Substitutions in a nanobody designed against UPF0212 protein ENP88_05795

The target is UPF0212 protein ENP88_05795 from Archaeoglobi.

Target sequence: MPDYIVAVQVGWIVKKVKSVEDAIRIAIAEAGKKLSPDLSFVRINVGTLDCPKCGSTFKSAFLVSKTALVGLVLEMKVFNAQSKEHAERIAKREIGKRMPNIAIEVLDVKEI

Starting nanobody, numbered sequentially along the chain: EVQLVESGGGLVQAGGSLRLSCVASGIDFLTYSFAWYRQPPGNERDWVATIRYRKIYYADSVKGRFTVSRDNAKNTLYLQMNSLEPEDTATYYCWDRNDEIWGQGTLVTVSS

Every structure and binding outcome described here is computed rather than measured.

The first variant makes the substitutions Arg54→Glu/Tyr57→Asp in CDR2 of the starting binder, the initial template. Arg54 lies against target Leu107 and forms a salt bridge and a backbone hydrogen bond with target Asp108, while Tyr57 rests on target Asp50 and Pro52. The binder bearing this pair is predicted to engage the target less tightly than the template does. No reliable pose emerges, plausibly because each substitution puts a negative charge beside a target aspartate.

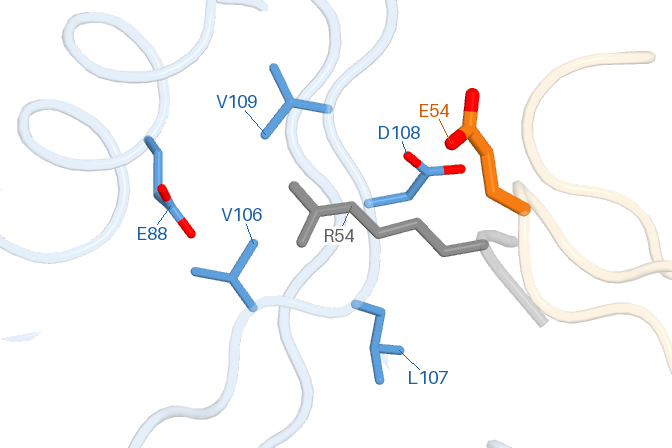
Arg54→Glu on the template's pose near target Glu88, Leu107 and Asp108, with the old side chain gray, the new one orange and target residues blue. Only one of the repeated predictions is pictured each time, with dashes for its possible hydrogen bonds; a bond that most other predictions lack is treated as absent in the text.

Tyr58→Val/Arg97→Gln replaces a CDR2 tyrosine that grazes target Pro52 and a CDR3 arginine that contacts target Thr57. If these substitutions are made, predicted binding is comparable, and the template is kept. Val58 has no lasting contact, and Gln97 meets target Phe58. In the shifted pose, binder Lys55 gains a salt bridge to target Glu105, and binder Leu30 trades contacts with target Lys110 and Ile112 for Asp108 and Val109, so gains may offset losses.

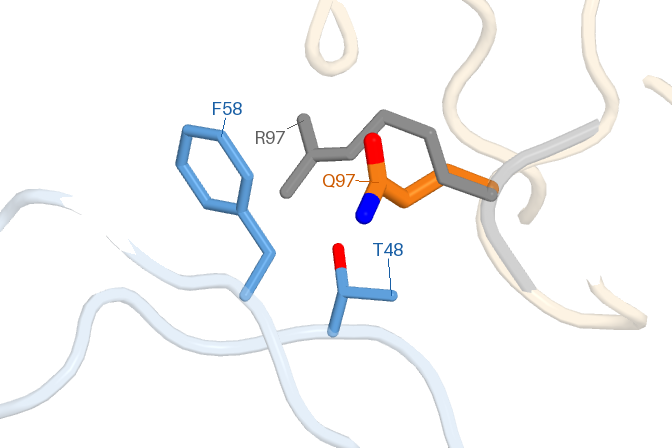
Arg97→Gln near target Thr48 and Phe58, shown in the variant's pose.

Leu30→Tyr/Tyr57→Ile alters the ring over target Asp50 and Pro52, along with a CDR1 leucine that touches target Ile5 and Ile112 and makes a backbone hydrogen bond to target Lys110. Set against the template, this variant has inferior computed binding. It cannot be placed with confidence, so contacts do not reveal which substitution is responsible.

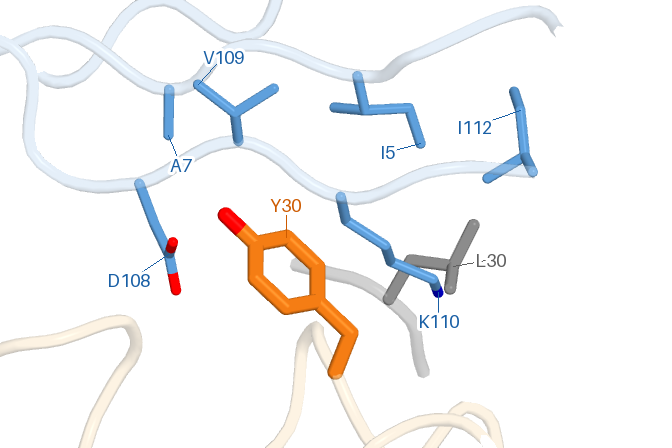
Leu30→Tyr near target Ile5, Lys110 and Ile112.

Thr31→Val removes a CDR1 hydroxyl that hydrogen-bonds to target Glu75. Should the binder carry it, affinity is expected to hold steady, and the template is unchanged. The similarly sized valine still lies against Glu75, although binder Leu30 loses its bond to target Lys110 and its contact with target Ile112. The threonine's hydrogen bond appears dispensable.

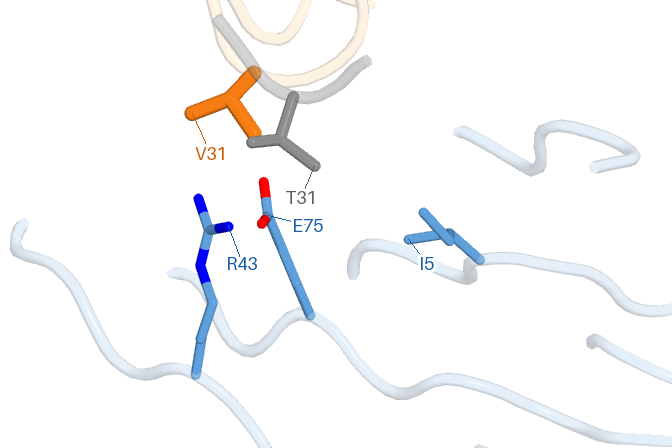
Thr31→Val near target Ile5, Arg43 and Glu75.

Glu100→Gly removes a CDR3 side chain with no persistent target contact. With this substitution, modelled binding gets worse, and the binder has no dependable pose. Direct contacts offer no explanation, though glycine might loosen the loop.

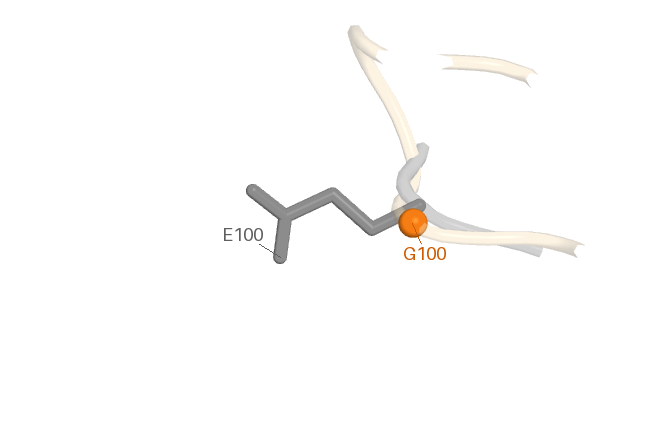
Glu100→Gly, with no target residue near enough to draw.

Thr50→Leu/Arg54→Trp changes a CDR2 threonine that brushes target Asp50 and the arginine paired with target Asp108. The variant is predicted to leave the binder less able to bind, and it yields no convincing complex. Both new side chains are larger and more hydrophobic, which probably suits their acidic neighbours poorly.

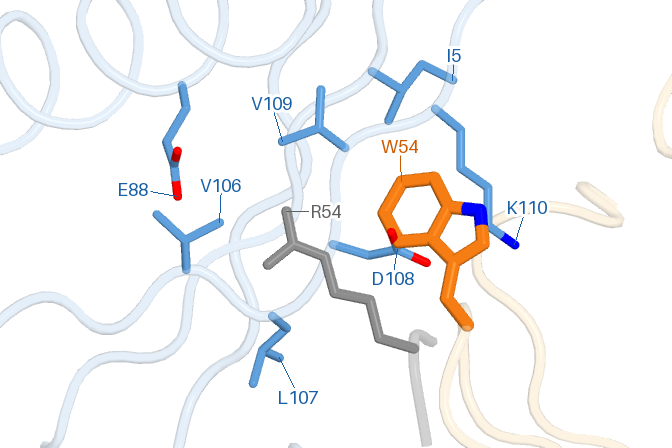
Arg54→Trp on the template's pose, near target Glu88, Leu107 and Asp108.

Tyr53→Phe/Arg54→Lys alters that same arginine and the adjacent tyrosine, which touches target Ala7, Leu107 and Asp108 and hydrogen-bonds to target Glu75. The binder bearing both is modelled as engaging the target less tightly than the template does. Its placement is uncertain even though ring and charge are conserved. Arginine's reach and hydrogen-bonding geometry may matter, but that effect cannot be separated from loss of the tyrosine hydroxyl.

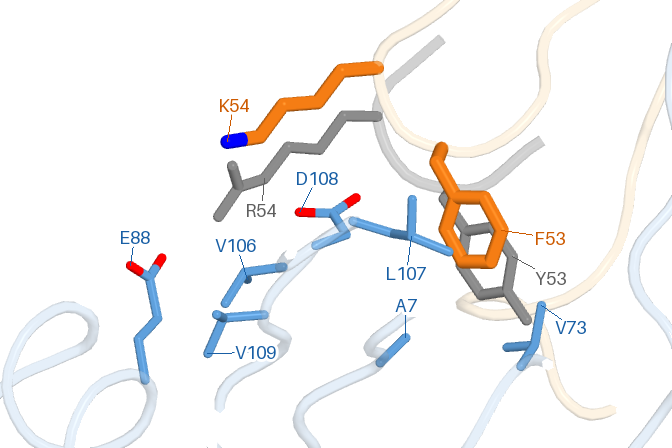
Tyr53→Phe/Arg54→Lys near target Ala7, Glu88, Leu107 and Asp108.

Thr50→Asn/Asp99→Asn replaces the threonine at the edge of target Asp50 and a CDR3 aspartate with no stable target partner. If the pair is introduced, binding is expected to be better, and this variant becomes the template. Asn50 hydrogen-bonds to target Asp50 and the backbone of target Gly55, whereas Asn99 remains unengaged. Binder Arg52 gains a bond to the backbone of target Thr48, and binder Asn72 meets target Lys110. The amide at binder position 50 is the likelier contributor, although neither substitution is tested alone.

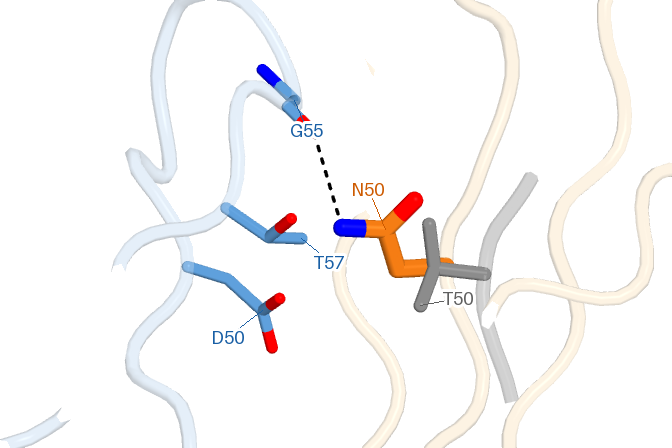
Thr50→Asn near target Asp50, Gly55 and Thr57.

Thr31→Asn changes a residue that rests against target Glu75 in the new template. In comparison, the variant's computed binding is superior, and it is carried forward. Asn31 hydrogen-bonds to the backbone of target Val46, and binder Phe29 settles onto target Ile5, Asp108 and Val109. The amide seems to reposition CDR1 so that this ring is better buried, outweighing the loss of the bond between binder Tyr53 and target Glu75.

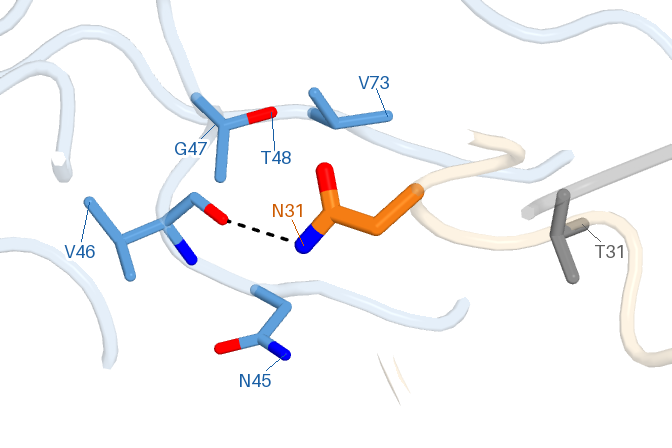
Thr31→Asn near target Asn45, Val46 and Val73, shown in the variant's pose.

Asn31→Glu/Tyr57→Ile replaces the amide bonded to target Val46 and the ring on target Asp50 and Pro52. Should the binder carry both, its predicted affinity falls. Glu31 sits near the like charge of target Glu75, and Ile57 touches only target Asp50. That aspartate gains a salt bridge from binder Arg97 but loses its hydrogen bond from binder Asn50. Repulsion between the glutamates is a plausible cause.

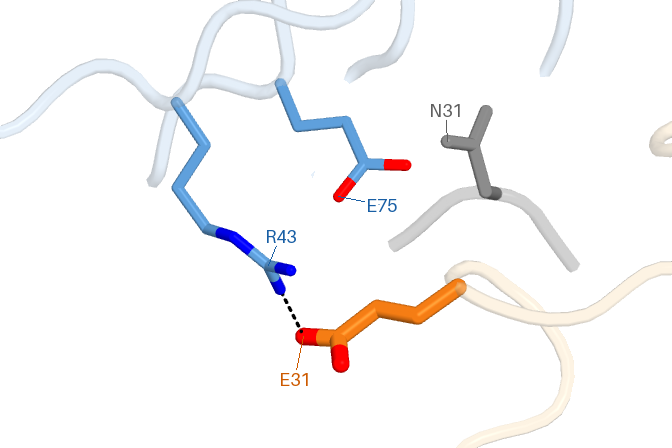
Asn31→Glu near target Arg43 and Glu75, shown in the variant's pose.

Lys55→Arg/Arg97→Ser changes a CDR2 lysine without a regular target contact and the arginine that now both touches and hydrogen-bonds to target Thr57. For this pair, modelled binding gets worse. Arg55 forms a salt bridge with target Glu105, but Ser97 scarcely reaches Thr57. Binder Phe29 also leaves target Asp108 and Val109, and binder Leu30 leaves target Asn45, so looser CDR1 packing may cost more than the salt bridge supplies.

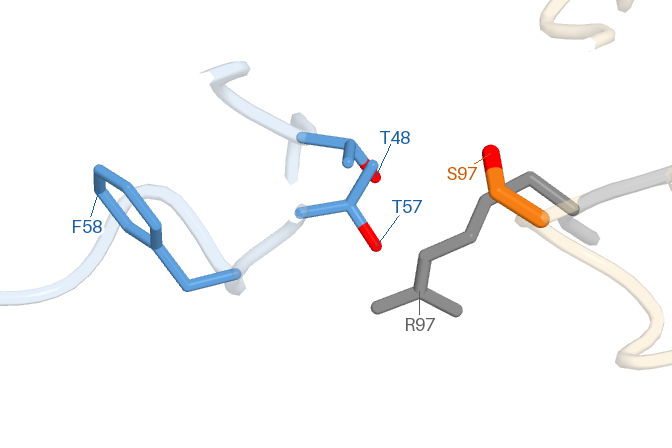
Arg97→Ser near target Thr48, Thr57 and Phe58.

Glu100→Lys reverses a CDR3 charge that still has no consistent contact with the target. The variant is expected to be less able to bind. Lys100 finds no partner either. Elsewhere, binder Leu30 loses its contact with target Asn45 and its backbone bond to target Glu75, and binder Asn50 loses its bond to target Asp50. Any effect seems indirect, and its route is unclear.

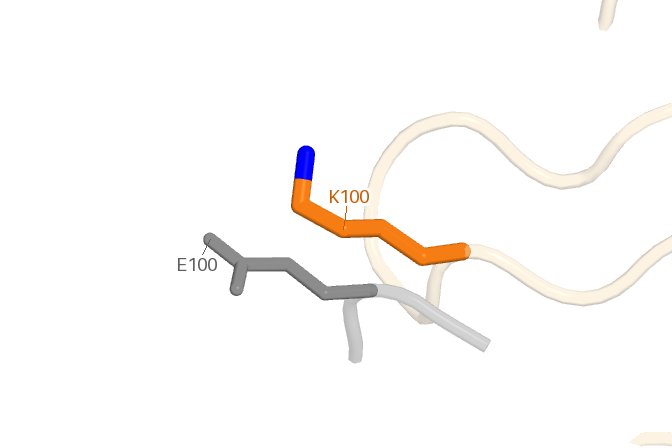
Glu100→Lys, with no target residue within drawing distance.

Asn31→Glu/Lys55→Arg replaces the asparagine on the backbone of target Val46 and the unengaged CDR2 lysine. The binder bearing them is predicted to engage the target far less tightly than the template does. Glu31 pairs with target Arg43 but again lies near target Glu75, while Arg55 only skims target Glu105 and Leu107. Binder Phe29 and Leu30 both lose contacts. The two Glu31 variants together suggest that an acid here unsettles CDR1 even when it finds a salt bridge.

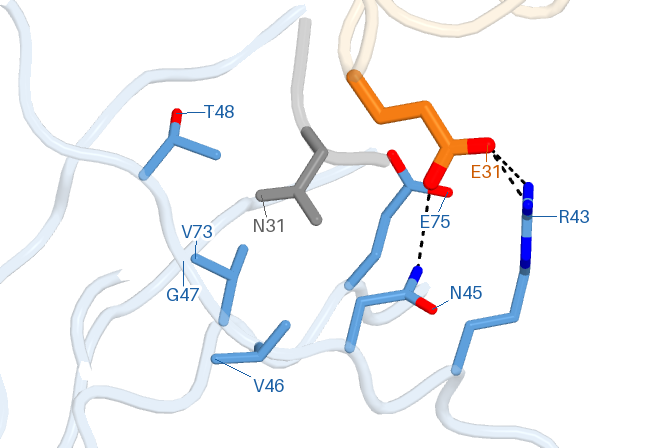
Asn31→Glu near target Arg43, Val46 and Glu75.

Tyr53→Ser/Tyr57→Phe alters two CDR2 tyrosines, the first against target Ala7, Leu107 and Asp108 and the second against target Asp50 and Pro52. If both substitutions are made, predicted binding is much poorer, and no trustworthy pose is obtained. Phenylalanine preserves its ring, so the likelier fault is that serine is too small to cover the largely hydrophobic patch beneath binder position 53.

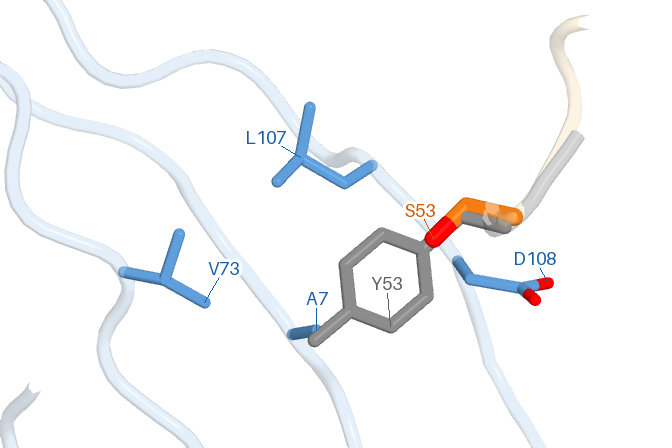
Tyr53→Ser near target Ala7, Val73, Leu107 and Asp108.

Phe29→Leu/Leu30→Met changes the hydrophobic pair in CDR1. Phe29 covers target Ile5, Asp108, Val109 and Lys110, and Leu30 contacts target Arg43, Asn45, Val73 and Glu75. Set against the template, the variant shows inferior computed binding. Leu29 makes only a backbone hydrogen bond to target Lys110, and Met30 lies on target Ile5, Ala7 and Glu75. The reduced coverage suggests that shape matters here as well as hydrophobicity.

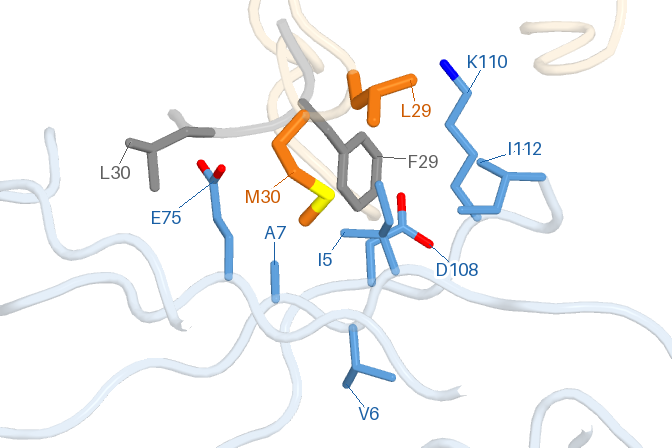
Phe29→Leu/Leu30→Met near target Ile5, Ala7, Glu75 and Lys110.

Tyr57→Ile/Arg97→Ser shortens the side chain on target Asp50 and Pro52 and the one bonded to target Thr57. Should the binder carry this pair, its affinity is expected to rise, and the variant becomes the template. Ile57 keeps only the Asp50 contact, Ser97 lightly brushes Thr57, and binder Leu30 no longer packs against target Glu75, so the contacts do not explain the gain. Both substitutions appeared earlier in unfavorable pairs, which shows how little a paired result can say about either member.

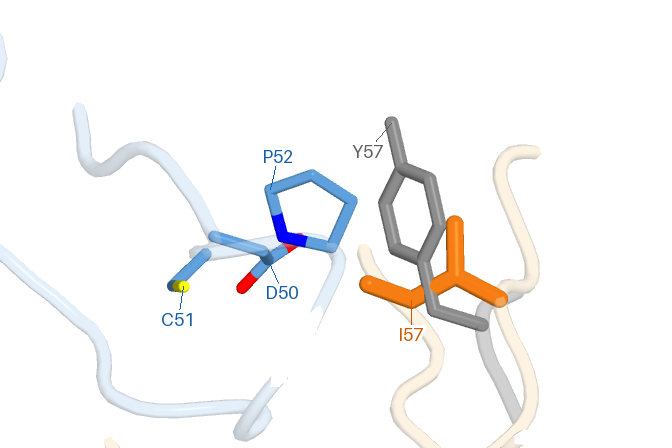
Tyr57→Ile near target Asp50, Cys51 and Pro52.

Asn50→His/Arg52→His/Tyr53→Met/Ile57→Arg rebuilds much of CDR2. Binder Asn50, Arg52 and Ile57 meet target Asp50 through a hydrogen bond, a salt bridge and packing, respectively, while Tyr53 covers target Ala7, Val73, Leu107 and Asp108. The variant is predicted to leave the binder far less able to bind, with no well-defined pose. Mostly neutral histidines probably cannot reproduce the network around Asp50, and loss of the ring at binder position 53 may add to the cost.

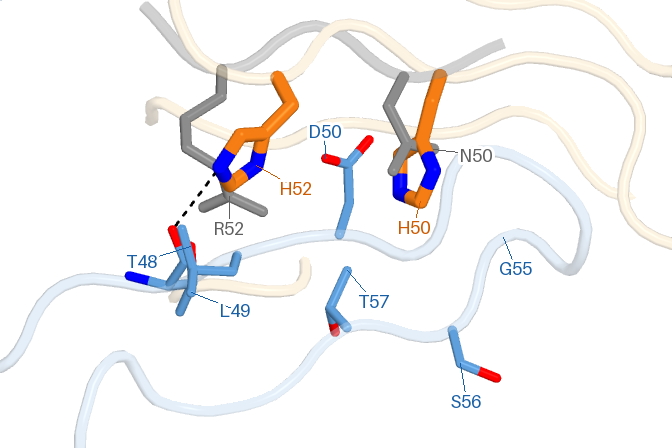
Asn50→His/Arg52→His near target Thr48, Asp50 and Gly55.

Phe34→Leu/Tyr53→His/Lys55→Arg/Glu100→Lys spans all three CDRs. Of the old residues, only Tyr53 consistently touches the target, at Ala7, Val73, Leu107 and Asp108. With these substitutions, modelled binding gets better, and all four are kept. His53 retains those contacts except Val73, Arg55 adds a salt bridge to target Asp50, and Leu34 and Lys100 remain unengaged. Binder Asn31 switches its hydrogen bond from target Val46 to Asn45, and binder Asn98 bonds to target Thr48. The added polar contacts may account for the gain, but no single substitution can be credited, and Glu100→Lys alone was unfavorable in an earlier template.

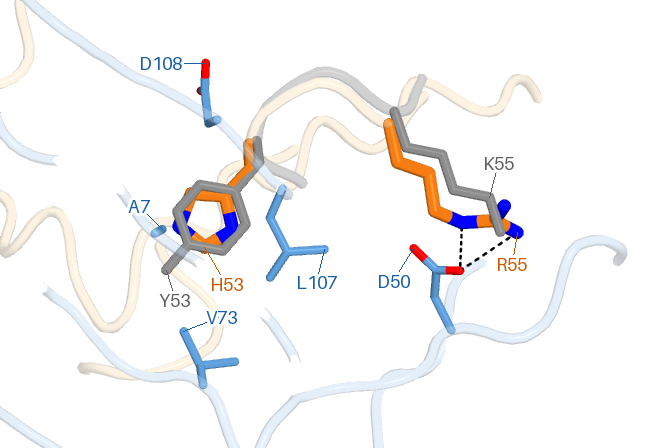
Tyr53→His/Lys55→Arg near target Ala7, Asp50, Leu107 and Asp108.

This variant is the best design overall, with predicted binding far better than that of the starting nanobody and a confidently modelled interface. It carries Thr31→Asn/Phe34→Leu/Thr50→Asn/Tyr53→His/Lys55→Arg/Tyr57→Ile/Arg97→Ser/Asp99→Asn/Glu100→Lys.

Final sequence: EVQLVESGGGLVQAGGSLRLSCVASGIDFLNYSLAWYRQPPGNERDWVANIRHRRIIYADSVKGRFTVSRDNAKNTLYLQMNSLEPEDTATYYCWDSNNKIWGQGTLVTVSS

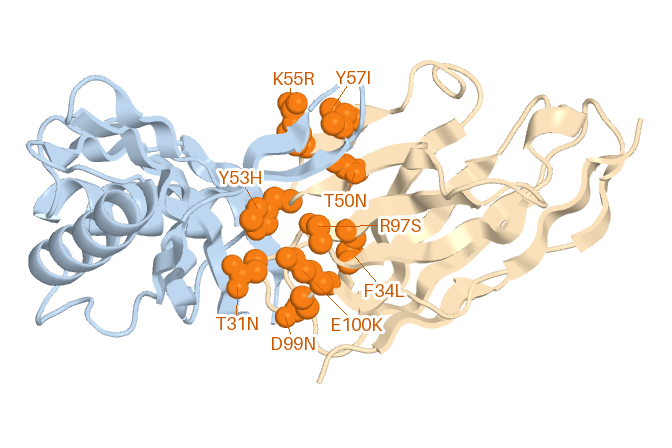
The final complex, with the target pale blue, the binder pale orange and side chains that differ from the start as orange spheres.

The predictions favor a binder that surrounds two acidic sites on the target with positive charges and hydrogen-bond donors. Target Asp50 is met by a small amide at binder position 50 and arginines at 52 and 55, with isoleucine at 57 alongside. Target Asp108 pairs with binder Arg54 and framework Arg70, and Arg54 also reaches target Glu88. Every variant that replaces Arg54 has poorer predicted binding, although each carries a second substitution.

For packing, the predictions favor an aromatic ring, tyrosine or histidine, at binder position 53 over target Ala7 and Leu107. In CDR1 they favor Phe29 over target Ile5 and Val109, Leu30 against target Val73 and Asn45, and a neutral amide at position 31 bonded to target Asn45 or Val46. Binder Trp47, on the target loop from Pro52 to Gly55, and binder Asp28, paired with target Arg43, make these contacts in both the starting and final designs but are never varied.

The predictions argue against acids facing target Asp50 or Asp108, glutamate at binder position 31 near target Glu75, bulky hydrophobic residues at binder positions 50 and 54, and a very small side chain at 53. CDR3 touches the target only lightly, and substitutions there, like those at binder positions 55 and 57, are best judged together with the changes that accompany them.